User: The target is the desampylating metalloprotease JAMM1: MLELGRAAYDAVLDHARADAPREACGALLGYCEDDRVLVEAVRRVPNVADAPRLTYELDPETTLSVFDEAEATGREVVGFYHSHPAGPAQMSDTDREEASWPGYVYVLASLAARPALLDAWTWTGERFEREAVVLRED
The starting nanobody, numbered sequentially along its chain: QVQLVESGGGLVQAGGSLRLSCAASGSVDSISVMGWYRQAPGKERELVAAISLESGSTYYADSVKGRFTISRDNAKNTVYLQMNSLKPEDTAVYYCAAVGHQEFKRYWGQGTQVTVSS

Predicted starting complex, target first:
Amino acid sequence: MLELGRAAYDAVLDHARADAPREACGALLGYCEDDRVLVEAVRRVPNVADAPRLTYELDPETTLSVFDEAEATGREVVGFYHSHPAGPAQMSDTDREEASWPGYVYVLASLAARPALLDAWTWTGERFEREAVVLRED
Amino acid sequence: QVQLVESGGGLVQAGGSLRLSCAASGSVDSISVMGWYRQAPGKERELVAAISLESGSTYYADSVKGRFTISRDNAKNTVYLQMNSLKPEDTAVYYCAAVGHQEFKRYWGQGTQVTVSS
């Protein structure tokens, strides 16, 4: 289960809209508690992929800086997100090829959905499984 | 489960060169980004250079641009930092770092001392 406040939810969608038609990407900071992944902050990471309208690749400097911030503030990097500006609200074949470890949360922002939405997924080692997304009052 | 081992530090005169190596072992397939940090005495640790192991995209701190070059050899799971035109202010312990985006963890090496004499 992924839990985040309205501000964090909107920040991911705002990033996705600002970068469209390029895929946006970024990191989620917070912590895990039992079955809950609690998101406290959202950090944009530049997409440095060669074909950024089709896929994403996290900028190396900003990625390391996000881990620096998490450590300095007593948080963890609990997940990453990316966007599909026009594509389906599903993980792509490329997204599946890049997933590696069970139990990690991946967030997809889908701008073509009506209304635009976030979905959360966990990689089982074989497939993505949807996670419930719970909005917390800020 | 990633171990990082740095090598190549030492004492060098100003204007000289050193090449640092960082060899990764363990769950290396999950590593997507590697970088070099440095920490001078009494200073905070700072990022010096970073590289994507996927695309080869690089980053350099302004203080080292044009003098330092980060590179990778994915077959050996190793990154290098070629340090040219060294200055006394480059004196620090240099640390290799790696991030596996699938594990959401950052790994550190033990550090290697670089000392640049005037």

Model: All structures and binding outcomes here come from computation, not measurement.

User: In the first step, do I51Q and R106N together weaken predicted binding?

Model: Yes, greatly. The binder's Arg106, in CDR3, forms salt bridges with the target's Asp68 and Glu71, hydrogen-bonds to the Leu64 backbone and lies against Phe67. Ile51, in CDR2, only grazes the target's Pro60. The variant cannot be placed reliably on the target. Asparagine lacks arginine's reach and charge, a plausible cause, though this step cannot separate the replacements.

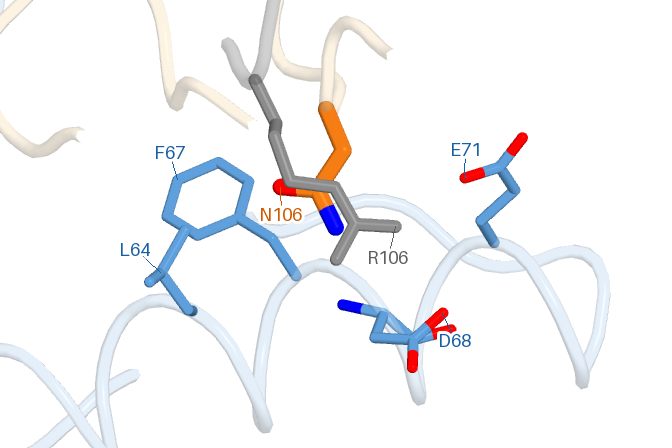
R106N beside target Leu64, Phe67, Asp68 and Glu71, with the old side chain gray, the new one orange and target residues blue. The close-ups each come from a single predicted structure, whose polar contacts are dashed; the text follows the consensus of the predictions, so the two can differ.

User: Evaluate E54D with A97Y against the reference, our best design so far.

Model: The pair probably underperforms it by a wide margin. The binder's Glu54, in CDR2, sits near the like-charged target Glu57, and aspartate keeps that negative charge. Ala97, at the base of CDR3, just reaches the target's Leu64, and tyrosine may be too bulky there. With no dependable model of the complex, the cause stays uncertain.

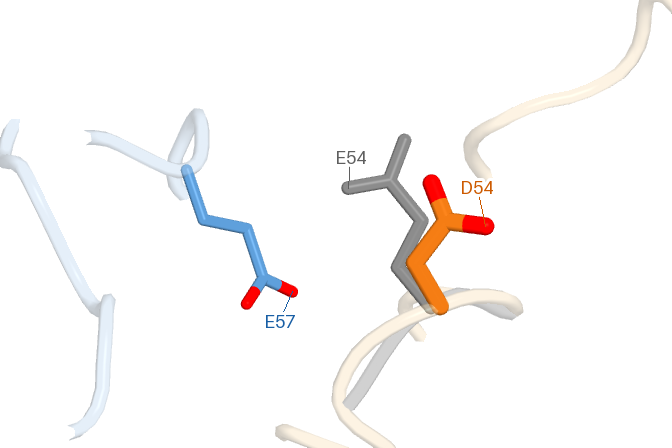
E54D laid onto the earlier design's pose, near target Glu57.

User: True or false: R106G changes predicted binding very little.

Model: False; predicted binding deteriorates sharply, and no credible bound arrangement emerges. This replacement isolates the binder's Arg106. Glycine has no side chain to pair with the target's Asp68 and Glu71 or cover Phe67, which suggests that arginine anchors the binder to this acidic helix.

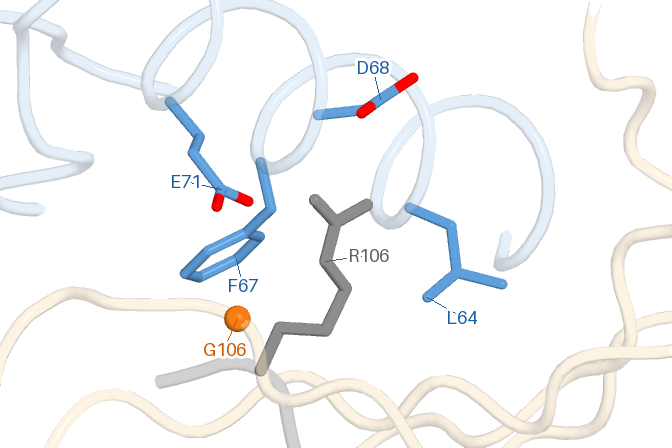
R106G with target Leu64, Phe67, Asp68 and Glu71.

User: Quick question: do H101N and F104L improve binding?

Model: No, predicted binding stays about the same. In CDR3, Phe104 spans the target's Val77, Val78, Gly79, Phe80 and Tyr104, while the smaller leucine keeps only Tyr104. The binder's His101 skims the target's Glu98 and Tyr106; asparagine instead hydrogen-bonds to the Ser100 backbone and meets Trp101 and Pro102. The binder's Gln102 loses its contact with Trp101. Gains may offset losses, and neither replacement is kept.

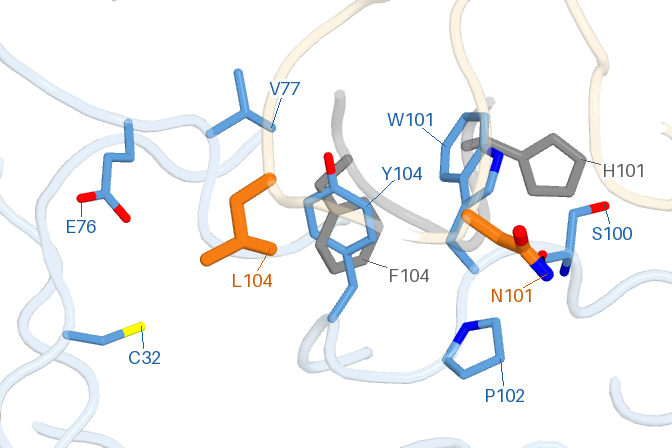
F104L and H101N among target residues including Val77, Ser100, Trp101, Pro102 and Tyr104.

User: Is the variant with E54R and G100T a stronger or weaker binder than the reference?

Model: Stronger, by prediction, and it becomes the reference. Arg54 removes the like-charge pairing with the target's Glu57, rests against that residue and hydrogen-bonds to it through the binder's backbone. In CDR3, Gly100 has no steady contact, and threonine only brushes the target's Phe80. The binder's Gln102 gains contact with target Ala99, while Arg106 fits less closely against Asp68 but retains the salt bridge. Charge reversal is an appealing explanation, although threonine could also help by stiffening the loop.

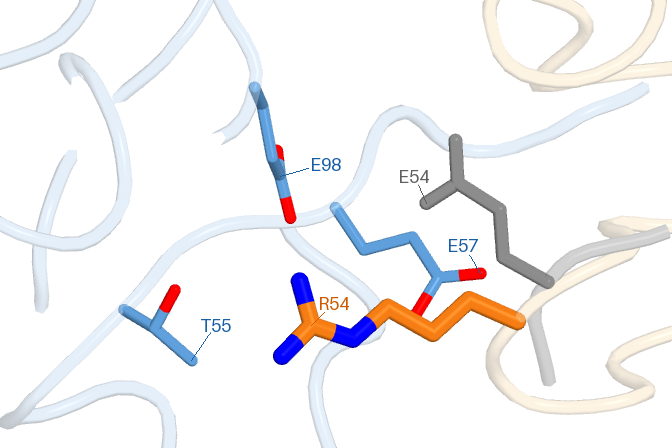
E54R near target Thr55, Glu57 and Glu98.

User: Does R106F weaken binding?

Model: Yes, the prediction is far worse, with no trustworthy placement of the binder. Phenylalanine could in principle lie against the target's Phe67, but it cannot reproduce arginine's salt bridges to Asp68 and Glu71 or its hydrogen bond to the Leu64 backbone. Bulk alone appears insufficient.

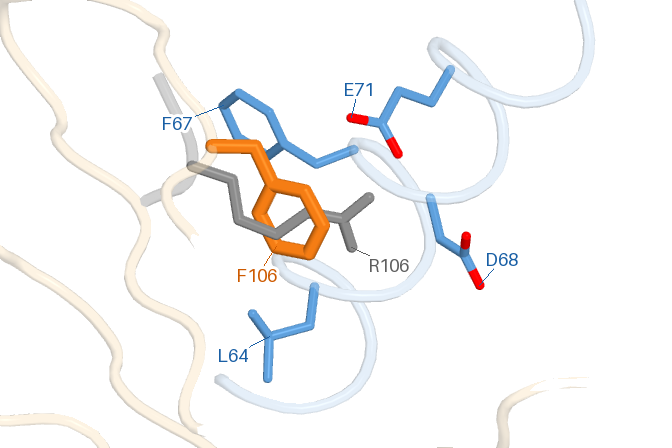
R106F facing target Leu64, Phe67, Asp68 and Glu71.

User: How do F104I and R106M together compare with the reference?

Model: They probably underperform it badly. Met106 touches the target's Leu64, Phe67 and Asp68, but arginine's salt bridges and hydrogen bond disappear. Ile104 keeps target Val77 and Tyr104 and adds Phe67, losing Val78, Gly79 and Phe80. In the binder's framework, Tyr37 loses its hold on Asp68, and Arg45 its salt bridge to Glu71. New contacts, from binder His101 to target Trp101 and binder Trp108 to target Glu71, seem not to compensate. The result fits a need for arginine at 106, though isoleucine may share responsibility.

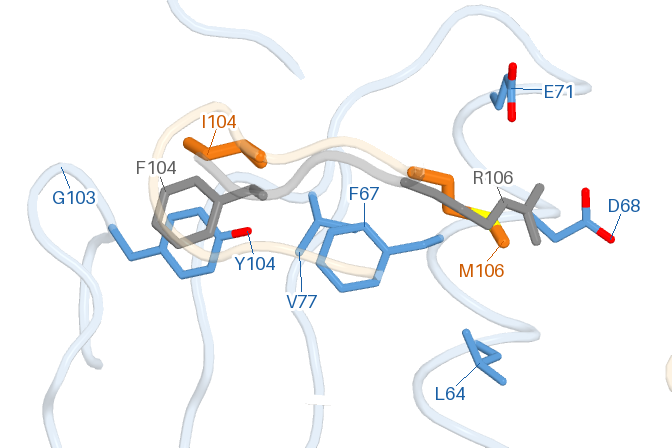
F104I and R106M, with the old binder laid onto the new pose, near target Phe67, Asp68, Glu71, Val77 and Tyr104.

User: True or false: G35H with S57D makes little difference to binding.

Model: False; computed binding falls steeply, and the binder's position becomes uncertain. Gly35, in CDR1, lies just within reach of the target's Leu64, so histidine may crowd the interface. Ser57, in CDR2, touches the target's Val48, and aspartate would put a charge beside that hydrophobic residue on a generally acidic surface. Either could be responsible.

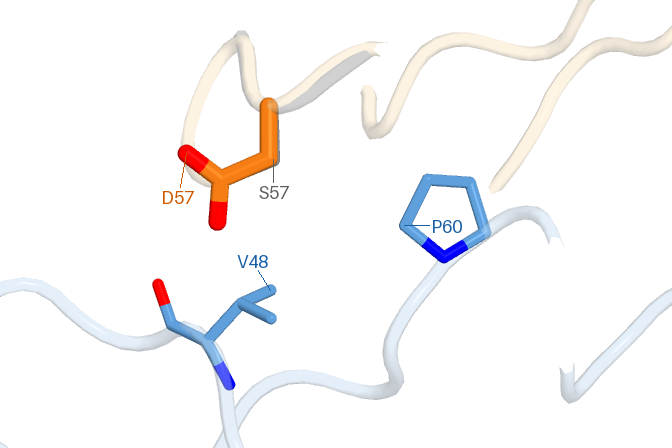
S57D laid onto the earlier design's pose, beside target Val48 and Pro60.

User: Do S52Y and K105W make the nanobody bind better?

Model: No, it is predicted to bind much worse, and no convincing complex forms in the model. Ser52, in CDR2, hydrogen-bonds to the target's Glu57 and nestles against Pro60, where a tyrosine ring may not fit. Lys105, in CDR3, has only a glancing contact with target Phe67, and tryptophan adds bulk while removing a positive charge. Their separate effects are unknown.

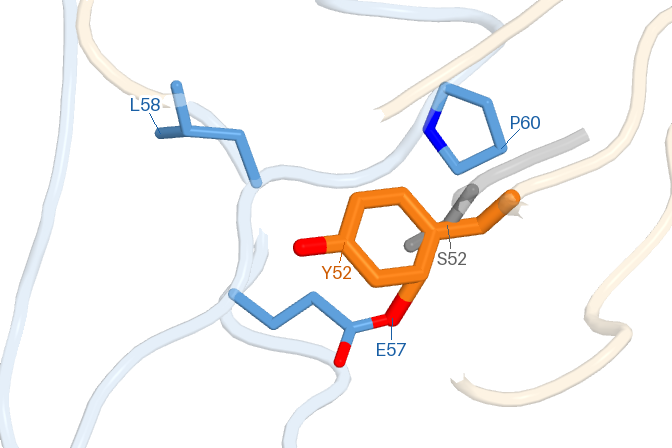
S52Y beside target Glu57, Leu58 and Pro60.

User: Is the S30D variant stronger or weaker than the reference?

Model: Stronger in the prediction, so S30D is carried forward. In the reference, CDR1's Ser30 has no consistent target contact. Aspartate lies against the target's Trp101 and hydrogen-bonds to it, as suits a carboxylate near an indole NH. The binder's Ser27 also reaches that tryptophan, and its His101 gains a hydrogen bond and close contact with target Tyr56. The replacement may thus help settle both CDR1 and CDR3.

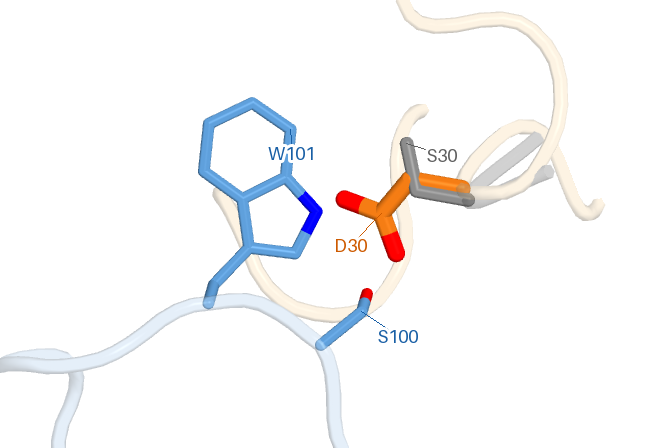
S30D next to target Ser100 and Trp101.

User: Do S52A and E103Q weaken binding?

Model: No, they are predicted to strengthen it, and both enter the reference. Ala52 gives up serine's hydrogen bond to the target's Glu57 but fits against Glu57 and Pro60, so small size may matter more than the hydroxyl. In CDR3, Gln103 touches target Trp101 and Tyr104 just as glutamate does. Removing a negative charge near an acidic target could help, but the contacts do not clearly explain the gain, and neither replacement is tested alone.

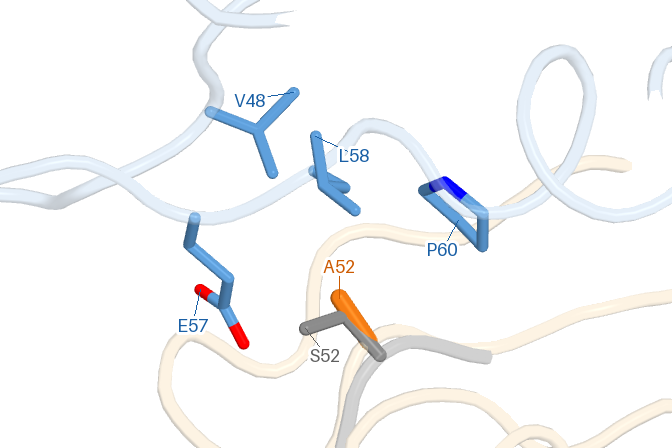
S52A with target Val48, Glu57, Leu58 and Pro60.

User: Evaluate H101V with Q102A against the reference.

Model: The pair probably matches it and is not adopted. The binder's Val101 keeps histidine's contact with target Phe80 but loses Tyr56. Gln102 hydrogen-bonds to the target backbone at Glu98, Ser100 and Trp101, and to the Ser100 and Tyr106 side chains; alanine merely touches Trp101 and Tyr106. The binder's Leu53 gains a backbone hydrogen bond to target Glu57. Glutamine's network may be worth less than it looks, since polar groups give up bonds to water to form it.

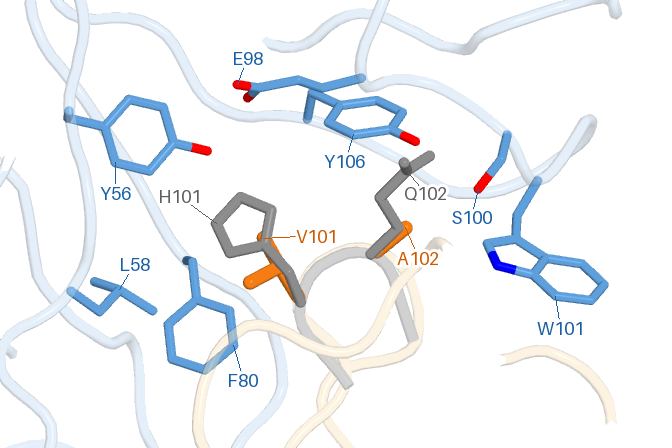
Q102A and H101V among target Tyr56, Phe80, Glu98, Ser100, Trp101 and Tyr106.

User: True or false: S57Y with Q102A changes binding very little.

Model: True, as modelled, and the reference stands. The binder's Tyr57 retains serine's contact with target Val48 and extends to Pro60, so there appears to be room for a ring. Ala102 loses glutamine's hydrogen bonds and touches only target Trp101. The effects could cancel, or both could be small.

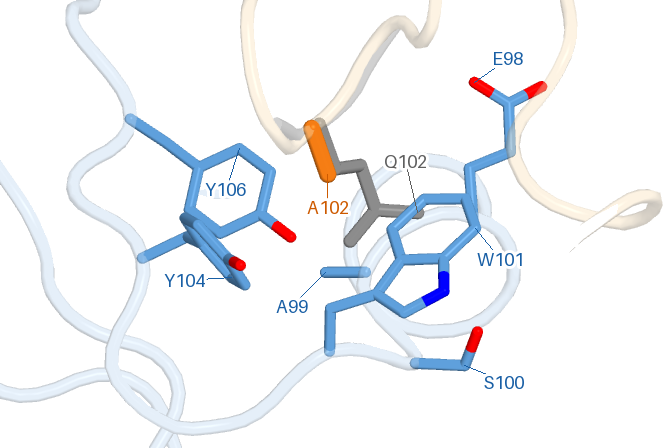
Q102A near target Glu98, Ala99, Ser100, Trp101, Tyr104 and Tyr106.

User: Quick question: does V33I improve binding?

Model: No, expected binding is about level, so valine stays. At this CDR1 position both side chains meet the target's Pro60, Thr63 and Leu64, while in the variant the binder's Val99 loses contact with Thr63. The patch seems to accept the extra carbon without rewarding it.

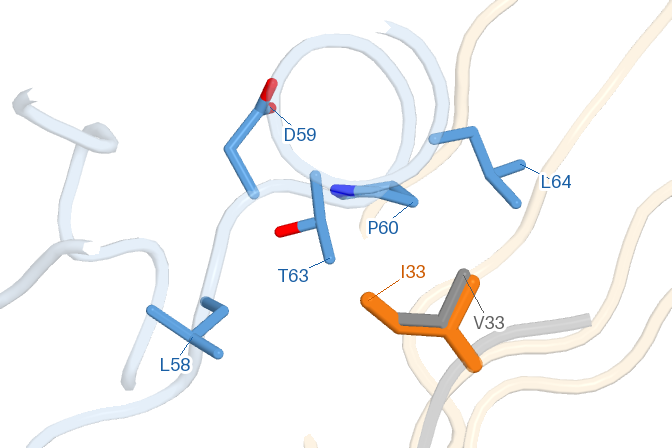
V33I against target Pro60, Thr63 and Leu64.

User: Is the variant with S27Q and Q102A stronger or weaker than the reference?

Model: Neither; it is predicted to be about on par and is not kept. In CDR1, the longer Gln27 turns serine's faint contact with target Trp101 into a fuller one. Ala102 touches target Trp101 and Tyr106 without glutamine's hydrogen bonds. Q102A is tolerated with each of its partners, suggesting that those bonds are dispensable.

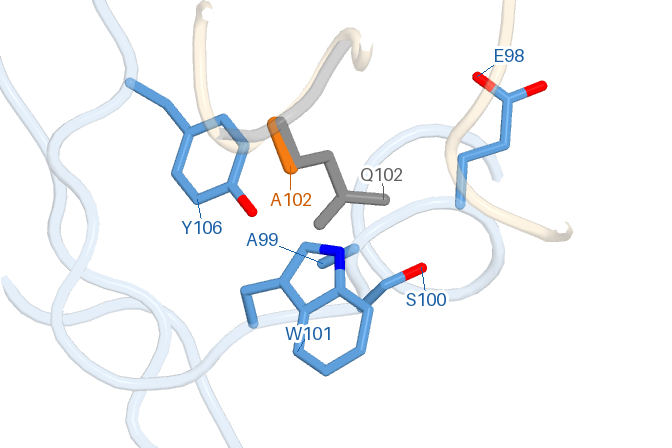
Q102A beside target Glu98, Ala99, Ser100, Trp101 and Tyr106.

User: Which design is best overall, and what does this target want?

Model: The best carries S30D, S52A, E54R, G100T and E103Q, and is predicted to bind far better than the starting nanobody: QVQLVESGGGLVQAGGSLRLSCAASGSVDDISVMGWYRQAPGKERELVAAIALRSGSTYYADSVKGRFTISRDNAKNTVYLQMNSLKPEDTAVYYCAAVTHQQFKRYWGQGTQVTVSS

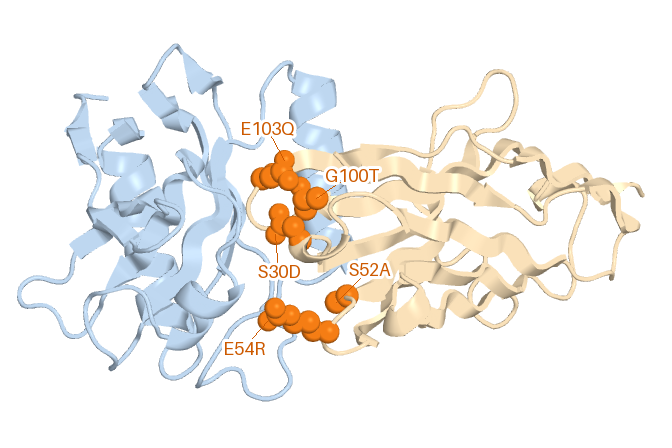
The final complex, with the target pale blue, the binder pale orange and side chains that differ from the start shown as orange spheres.

Above all, the predictions favor keeping the binder's Arg106 against the target's Asp68 and Glu71, supported by framework Arg45 and Tyr37. The target's Pro60, Thr63, Leu64 and Phe67 suit hydrophobic partners, supplied by binder Val33, Leu47, Ala50 and Val99. The binder's Phe104 covers the neighboring strands, although leucine is tolerated alongside H101N.

Near the target's Glu57, the favored design has a small residue at binder position 52 and arginine at 54, which in the final model forms a salt bridge with target Glu98. Thr100 and neutral Gln103 belong to favorable pairs, without individual credit. Aspartate at 30 helps by itself, apparently through target Trp101, so negative charge can work where it has a suitable partner. Binder positions 27, 101 and 102 look permissive.

The predictions argue most clearly against replacing Arg106 with an uncharged residue. More tentatively, since these come only from paired replacements, they discourage bulky side chains at binder positions 35, 52, 97 and 105, and aspartate at 54 or 57.